Engineer: The target is a DUF4140 domain-containing protein from Actinomycetes, possibly just one domain of it: MNARRHRPALGIVELAVDPSDVDRETYPVRMRLTRPLTPYEVDGLAVSEPGLRSEGDAIVLPHARLDDVAREVDQWTARLERVQARAHELEGETWMADERRLAEQGRHGSHLRSQQVDDRGLH

The starting design is a 68-residue minibinder: SIFERVKRIIAEGPRVDPRDVLLEIIPFLKEERKKQKMSLRIFFNEDGSIDVLVEENGKEFRGHLPPP

Folding the sequences together gives this model.
Amino acid sequence: MNARRHRPALGIVELAVDPSDVDRETYPVRMRLTRPLTPYEVDGLAVSEPGLRSEGDAIVLPHARLDDVAREVDQWTARLERVQARAHELEGETWMADERRLAEQGRHGSHLRSQQVDDRGLH
Amino acid sequence: SIFERVKRIIAEGPRVDPRDVLLEIIPFLKEERKKQKMSLRIFFNEDGSIDVLVEENGKEFRGHLPPP
């Protein structure tokens, strides 16, 4: 079983707004998630949300409206799930590529190690 | 008061989805936030319930919207 398949599902736990932002048409909305985003997930989400900030287990939407975010919570949840799925695919591709490189390096390194033993004169 | 209004909105309806109640509360709280600086935190619980926390000048109101 691949351990990367057991990463908890992303979801939204909390929405918060700071009182200092009350007079602005748009303002930062803090969205706390079920877990922190991985770097792949941050990159995937940033494609469509320029200026998004990742802060621990939360993301900050710098120019949003709470009523819009709250109205679109299901859409946000679905989007986070798609970001997670895409990031999972990319992580798996990188993992498989790294395995191929390590196997090639191991085979190459094993060849060099055998060659070193031969050079030491005990064959 | 603002807390009594929010309490009444929470109490009034047999609503199937607590998110519909939340969407009724938010515009009201937005207008009160313009008048007074207050923080708003909205919690989406695993059982489908929603908690609303409103804090203003050291005073706190906590509301609970039961799951559908």

Where do they meet?

Analyst: The binder's first strand pairs with the target strand running from Val13 to Val17. Its second helix lies against a helical stretch of the target that includes Asp67, Ala70, Arg71 and Asp74. All structures and binding effects here are computational predictions, not experimental measurements.

Engineer: With the start as our working design, how does Ser39→Glu in the first strand fare?

Analyst: It ranks far lower. Ser39 rests against target Pro19, whereas the glutamate candidate has no reliably predicted bound arrangement. A longer, charged side chain may fit poorly beside that proline, which has acidic neighbours in target Asp18 and Asp21.

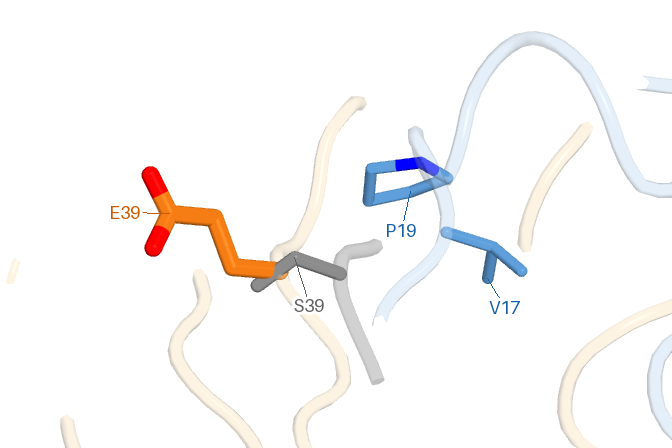
Ser39→Glu near target Val17 and Pro19, with the old side chain gray, the new one orange and target residues blue. Dashes in these pictures mark polar contacts in a single prediction; the discussion ignores those that don't recur across predictions.

Engineer: What about Arg19→Leu/Lys37→Leu/Leu40→Tyr?

Analyst: That is a large predicted loss. In the working design, helical Arg19 forms a salt bridge with target Asp74, and loop residue Lys37 grazes target Pro19. Leu40 pairs its backbone with target Val17 and touches target Leu66. The candidate cannot be placed with confidence. Losing the bridge or crowding the strand could be responsible, but the effects are not separated.

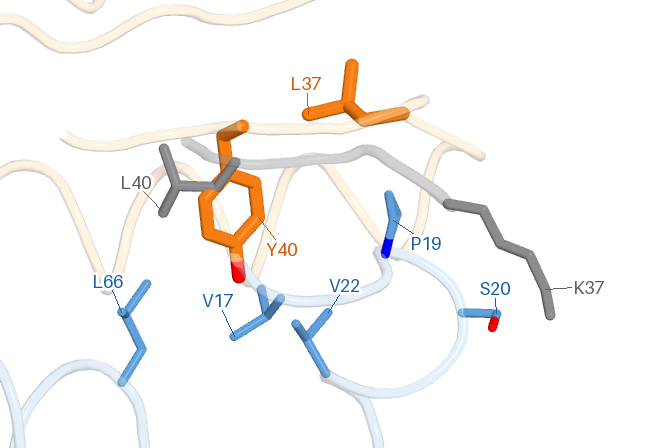
Leu40→Tyr and Lys37→Leu with target Val17, Pro19, Ser20, Val22 and Leu66.

Engineer: And Phe43→Ile, further along the first strand?

Analyst: It is predicted to weaken binding. The phenylalanine lies against target Glu14, while isoleucine only brushes that residue and Val13. Contacts also shift in the binder's helix: Leu23 leaves target Ala70 and Arg71, and Leu22 meets target Leu66 and Asp67. The substitution may therefore alter how the whole binder sits.

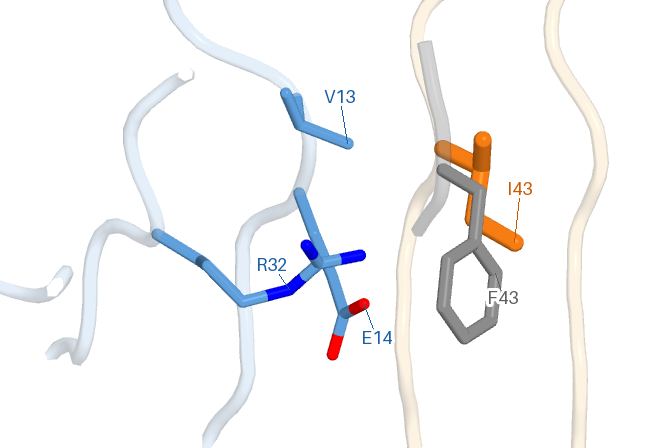
Phe43→Ile with target Val13, Glu14 and Arg32.

Engineer: What does Arg41→Gln do on the same strand?

Analyst: This candidate ranks lower. The salt bridge from Arg41 to target Glu14 becomes a hydrogen bond. Glutamine is polar but neutral, so the missing charge attraction probably outweighs a new contact between binder Arg19 and target Val73.

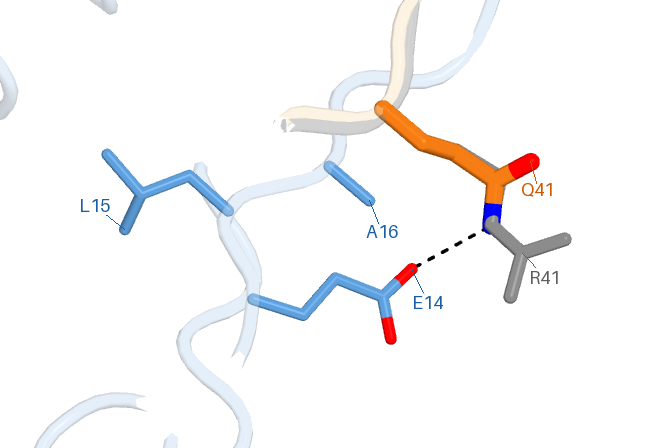
Arg41→Gln beside target Glu14, Leu15 and Ala16.

Engineer: How does Phe43→Asp compare with the working design?

Analyst: It is predicted to diminish binding greatly, and no dependable complex emerges. Aspartate puts a negative charge where the ring meets target Glu14, so repulsion between the acids is a reasonable inference.

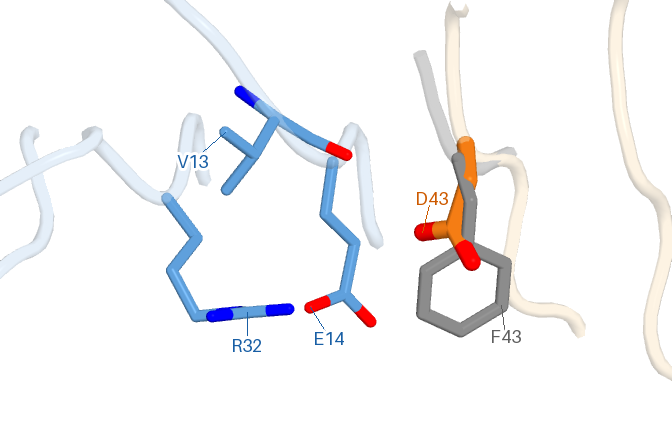
Phe43→Asp with target Val13, Glu14 and Arg32.

Engineer: What happens next door with Ile42→Tyr?

Analyst: The predicted loss is large. Ile42 shares backbone hydrogen bonding with target Leu15 and sets its side chain against target Leu66. With tyrosine, the binder's placement is uncertain. The long ring and its hydroxyl may not fit a space suited to a smaller hydrocarbon.

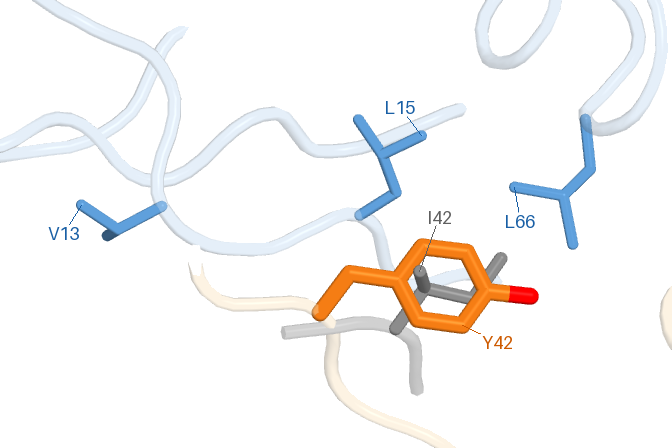
Ile42→Tyr among target Val13, Leu15 and Leu66.

Engineer: And Ile42→Thr?

Analyst: It also ranks far lower, without a trustworthy bound structure. Threonine keeps isoleucine's branching next to the backbone, which generally suits strands, but is shorter and more polar. This suggests that the position needs nonpolar contact with target Leu66 as well as a taste for strand geometry.

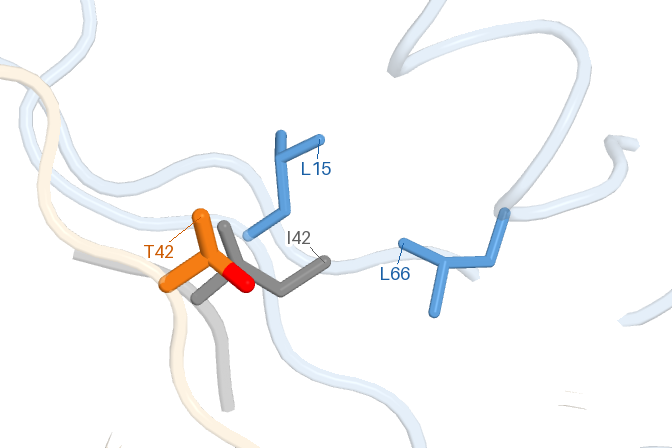
Ile42→Thr beside target Leu15 and Leu66.

Engineer: Where does Arg41→Ile rank?

Analyst: Far lower, and its docking is unresolved. Isoleucine's side chain can offer target Glu14 neither a salt bridge nor a hydrogen bond. The order of arginine, then glutamine, then isoleucine fits a progressive loss of polar partnership with that glutamate.

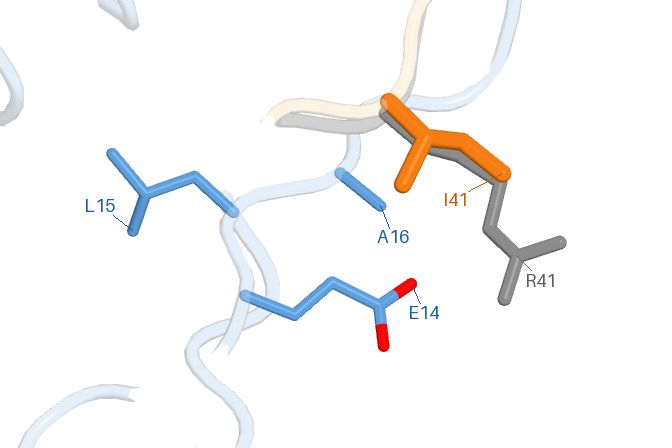
Arg41→Ile beside target Glu14, Leu15 and Ala16.

Engineer: What comes of Arg19→Asn/Leu23→Trp/Phe44→Val?

Analyst: Together they are predicted to weaken binding sharply, leaving no clear bound arrangement. Asparagine gives up the charge pairing with target Asp74, and tryptophan adds bulk where Leu23 meets target Ala70 and Arg71. Valine is much smaller than Phe44, which covers target Ile12, Val13, Leu15 and Val73. Uncovering that hydrophobic patch is plausibly costly, though any of the substitutions could contribute.

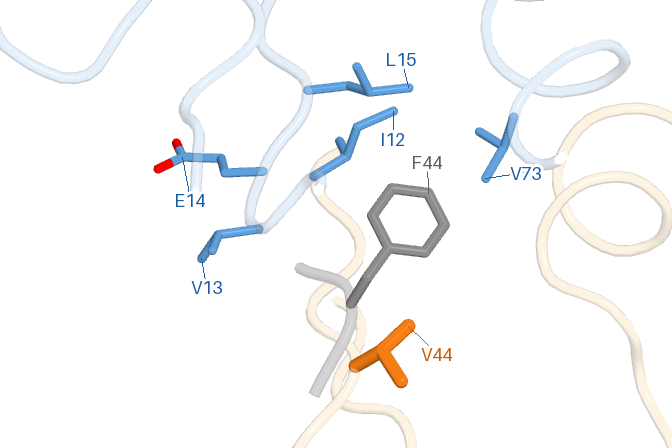
Phe44→Val, overlaid on the working design's pose, with target Ile12, Val13, Glu14, Leu15 and Val73.

Engineer: How about Leu40→Ile in the first strand?

Analyst: It is predicted to strengthen binding, and this candidate becomes the working design. Isoleucine keeps the backbone pairing with target Val17 and the contact with target Leu66, and now also nestles against Val17. Binder Arg33 loses touch with target Val22. The added packing, or isoleucine's preference for strands, may account for the gain.

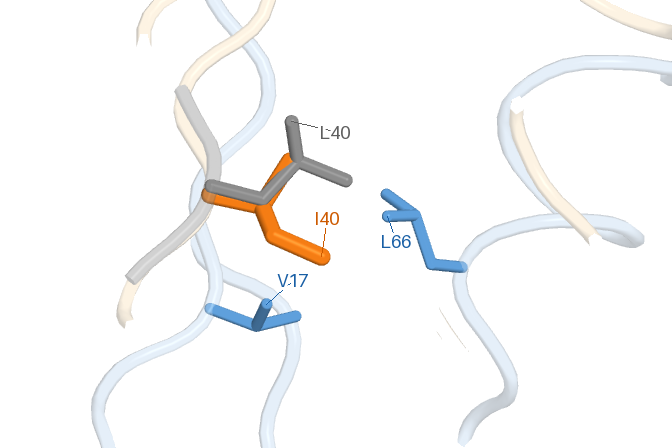
Leu40→Ile with target Val17 and Leu66.

Engineer: From there, what does Ile40→Tyr/Arg41→Asn/Phe44→Ile give?

Analyst: A large predicted loss, with no convincing complex. Tyrosine enlarges the residue facing target Val17 and Leu66, and asparagine removes the charge opposite target Glu14. Isoleucine takes away the ring over target Ile12, Leu15 and Val73. Each could disturb the strand's fit, so none can be singled out.

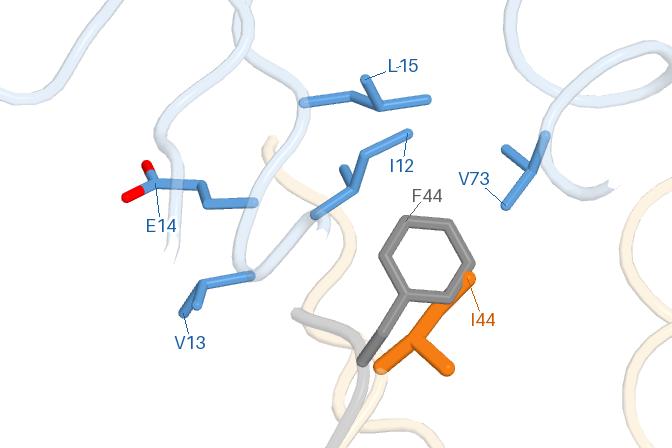
Phe44→Ile, overlaid on the working design's pose, with target Ile12, Val13, Glu14, Leu15 and Val73.

Engineer: And Lys30→Tyr in the second helix?

Analyst: The ranking is about level, so lysine stays. In the working design, Lys30 bridges to target Asp67 but also sits near the like charge of target Arg65. Tyrosine trades both for contact with target Tyr27, while binder Ile26 reaches target Leu66. The benefits and costs may cancel.

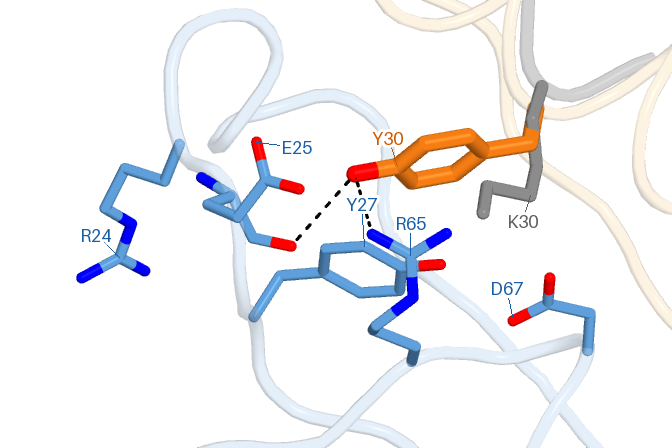
Lys30→Tyr near target Arg24, Glu25, Tyr27, Arg65 and Asp67.

Engineer: What about Glu56→Val in the second strand?

Analyst: That is a predicted gain, and it is carried forward. Neither residue keeps a consistent contact with the target, so the interface does not explain it. Valine favors strands and might steady the binder's own fold, but that is an inference.

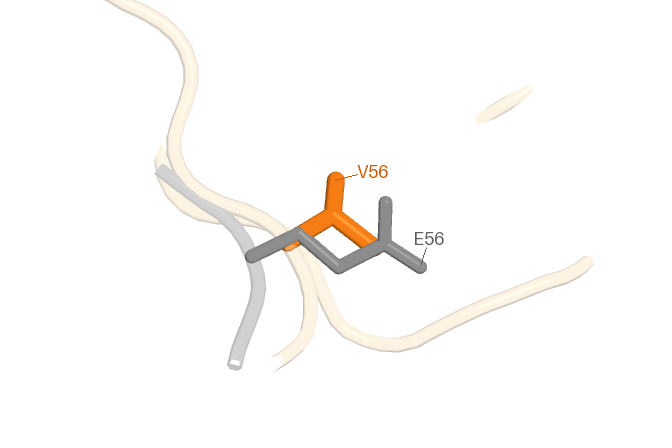
Glu56→Val, with no target residue near enough to draw.

Engineer: How does Lys30→Leu/Lys37→Pro/Leu65→Ile fare?

Analyst: The set is predicted to boost binding, and all of it joins the working design. Leu30 lies against target Leu66 and Asp67, replacing lysine's mix of attraction and repulsion. In the loop, Lys37 by now has packing and a salt bridge with target Asp21, whereas proline only skims target Pro19, Ser20 and Asp21. Binder position 65, in the third strand, has no lasting target contact either way. Better helix packing or a stiffer loop could help, but the credit belongs to the combination.

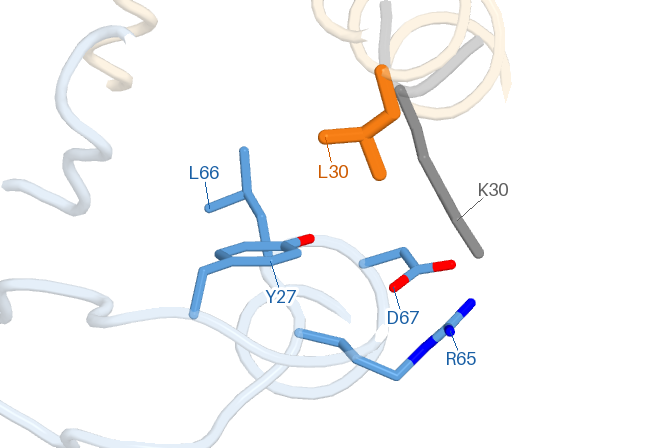
Lys30→Leu with target Tyr27, Arg65, Leu66 and Asp67.

Engineer: What does Arg33→Trp do in the second helix?

Analyst: Predicted binding is essentially unchanged, and arginine is kept. Both residues touch target Val17 and hydrogen-bond to the backbone of target Asp18. Tryptophan adds contact with target Ser20 and Tyr27, but binder Ile26 loses target Leu66, and binder Lys34 loses target Asp23. It looks like an even exchange.

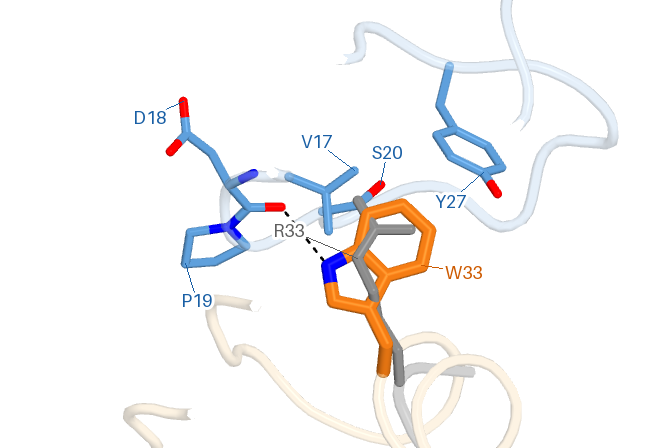
Arg33→Trp near target Val17, Asp18, Pro19, Ser20 and Tyr27.

Engineer: And Ile40→Leu, restoring the starting residue?

Analyst: It ranks about the same, so Ile40 remains. In this setting leucine matches isoleucine, pairing with the backbone of target Val17 and packing against both Val17 and Leu66. Isoleucine's earlier advantage seems to depend on the rest of the binder.

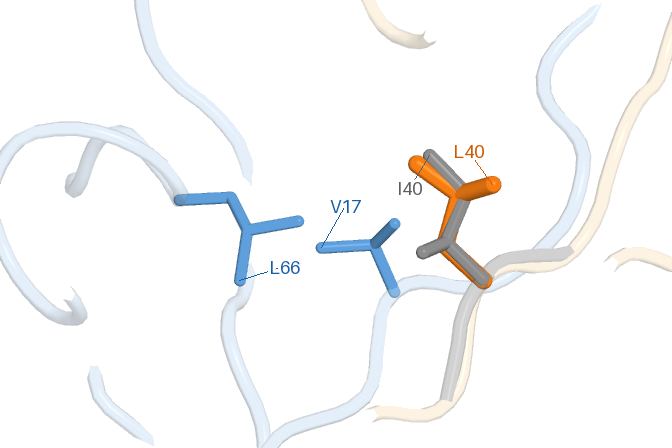
Ile40→Leu with target Val17 and Leu66.

Engineer: What is the prediction for Ile42→Lys?

Analyst: It is predicted to diminish binding severely, and the binder finds no well-defined seat. Lysine would bring a charge into the nonpolar spot that isoleucine fills beside target Leu15 and Leu66. Taken with tyrosine and threonine, this points to a need for both moderate size and hydrophobic character.

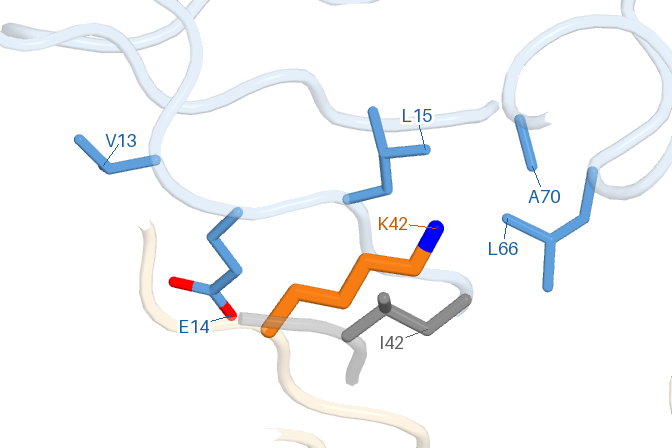
Ile42→Lys, overlaid on the working design's pose, with target Val13, Glu14, Leu15, Leu66 and Ala70.

Engineer: How about Phe43→Ser?

Analyst: There is no clear predicted gain or loss, and Phe43 stays. Serine only grazes target Val13 and Glu14, giving up the ring's packing on Glu14. However, binder Arg41 now packs against that glutamate, and binder Ser39 against target Asp18, which may compensate. The ring thus appears dispensable in this working design. The isoleucine and aspartate candidates come from the starting design, so the comparison with them is imperfect.

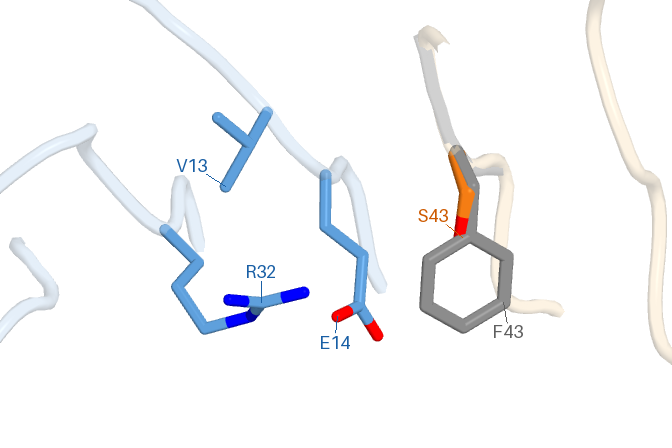
Phe43→Ser with target Val13, Glu14 and Arg32.

Engineer: And Arg19→Lys in the second helix?

Analyst: Predicted binding holds roughly steady, and Arg19 is retained. Lysine preserves the salt bridge to target Asp74 and the contact arginine now makes with target Val73. It also touches target Arg71 and hydrogen-bonds to its backbone, with no evident benefit. Either positive side chain seems to serve.

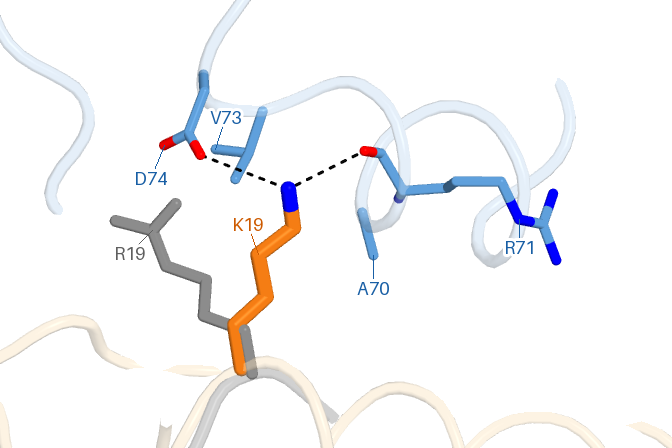
Arg19→Lys near target Ala70, Arg71, Val73 and Asp74.

Engineer: Which design comes out best overall?

Analyst: The one carrying Lys30→Leu/Lys37→Pro/Leu40→Ile/Glu56→Val/Leu65→Ile. It ranks far higher than the start, and its interface is predicted with confidence. Its sequence is: SIFERVKRIIAEGPRVDPRDVLLEIIPFLLEERKKQPMSIRIFFNEDGSIDVLVEVNGKEFRGHIPPP

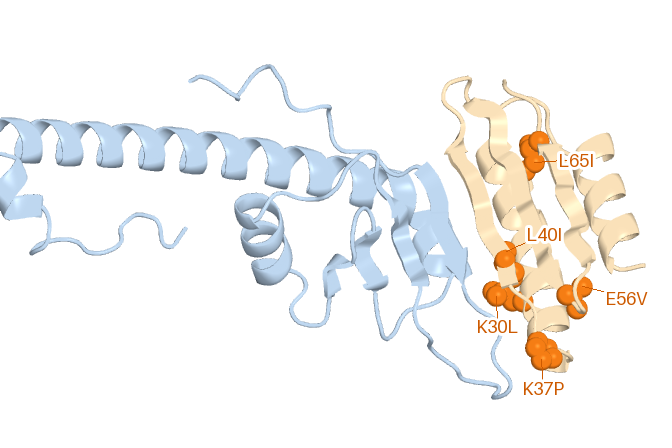
The whole final complex, with the target pale blue, the binder pale orange and side chains that differ from the start as orange spheres.

Engineer: So what does this target want from a binder?

Analyst: The predictions favor a strand whose positions 40, 42 and 44 pair with the backbone of target Val17, Leu15 and Val13 and present hydrophobic side chains. That means isoleucine at 40, or leucine in the right setting, and isoleucine at 42, both against target Leu66. Phenylalanine at 44 covers target Ile12, Leu15 and Val73, although its replacements appear only in combinations. On the strand's other face, arginine at 41 is favored opposite target Glu14.

Along the binder's helix, they favor arginine or lysine at 19 for target Asp74, with Leu23, Ile26 and Leu30 lying on the target's helical surface. Leu30 is supported only together with Pro37 and Ile65. Away from the interface, valine is favored over glutamate at 56.

They argue against glutamate at binder position 39, aspartate or isoleucine at 43, losing the positive charge at 41, and a bulky, polar or charged replacement at 42. Extra local contacts, as with tryptophan at 33, do not by themselves bring a predicted gain.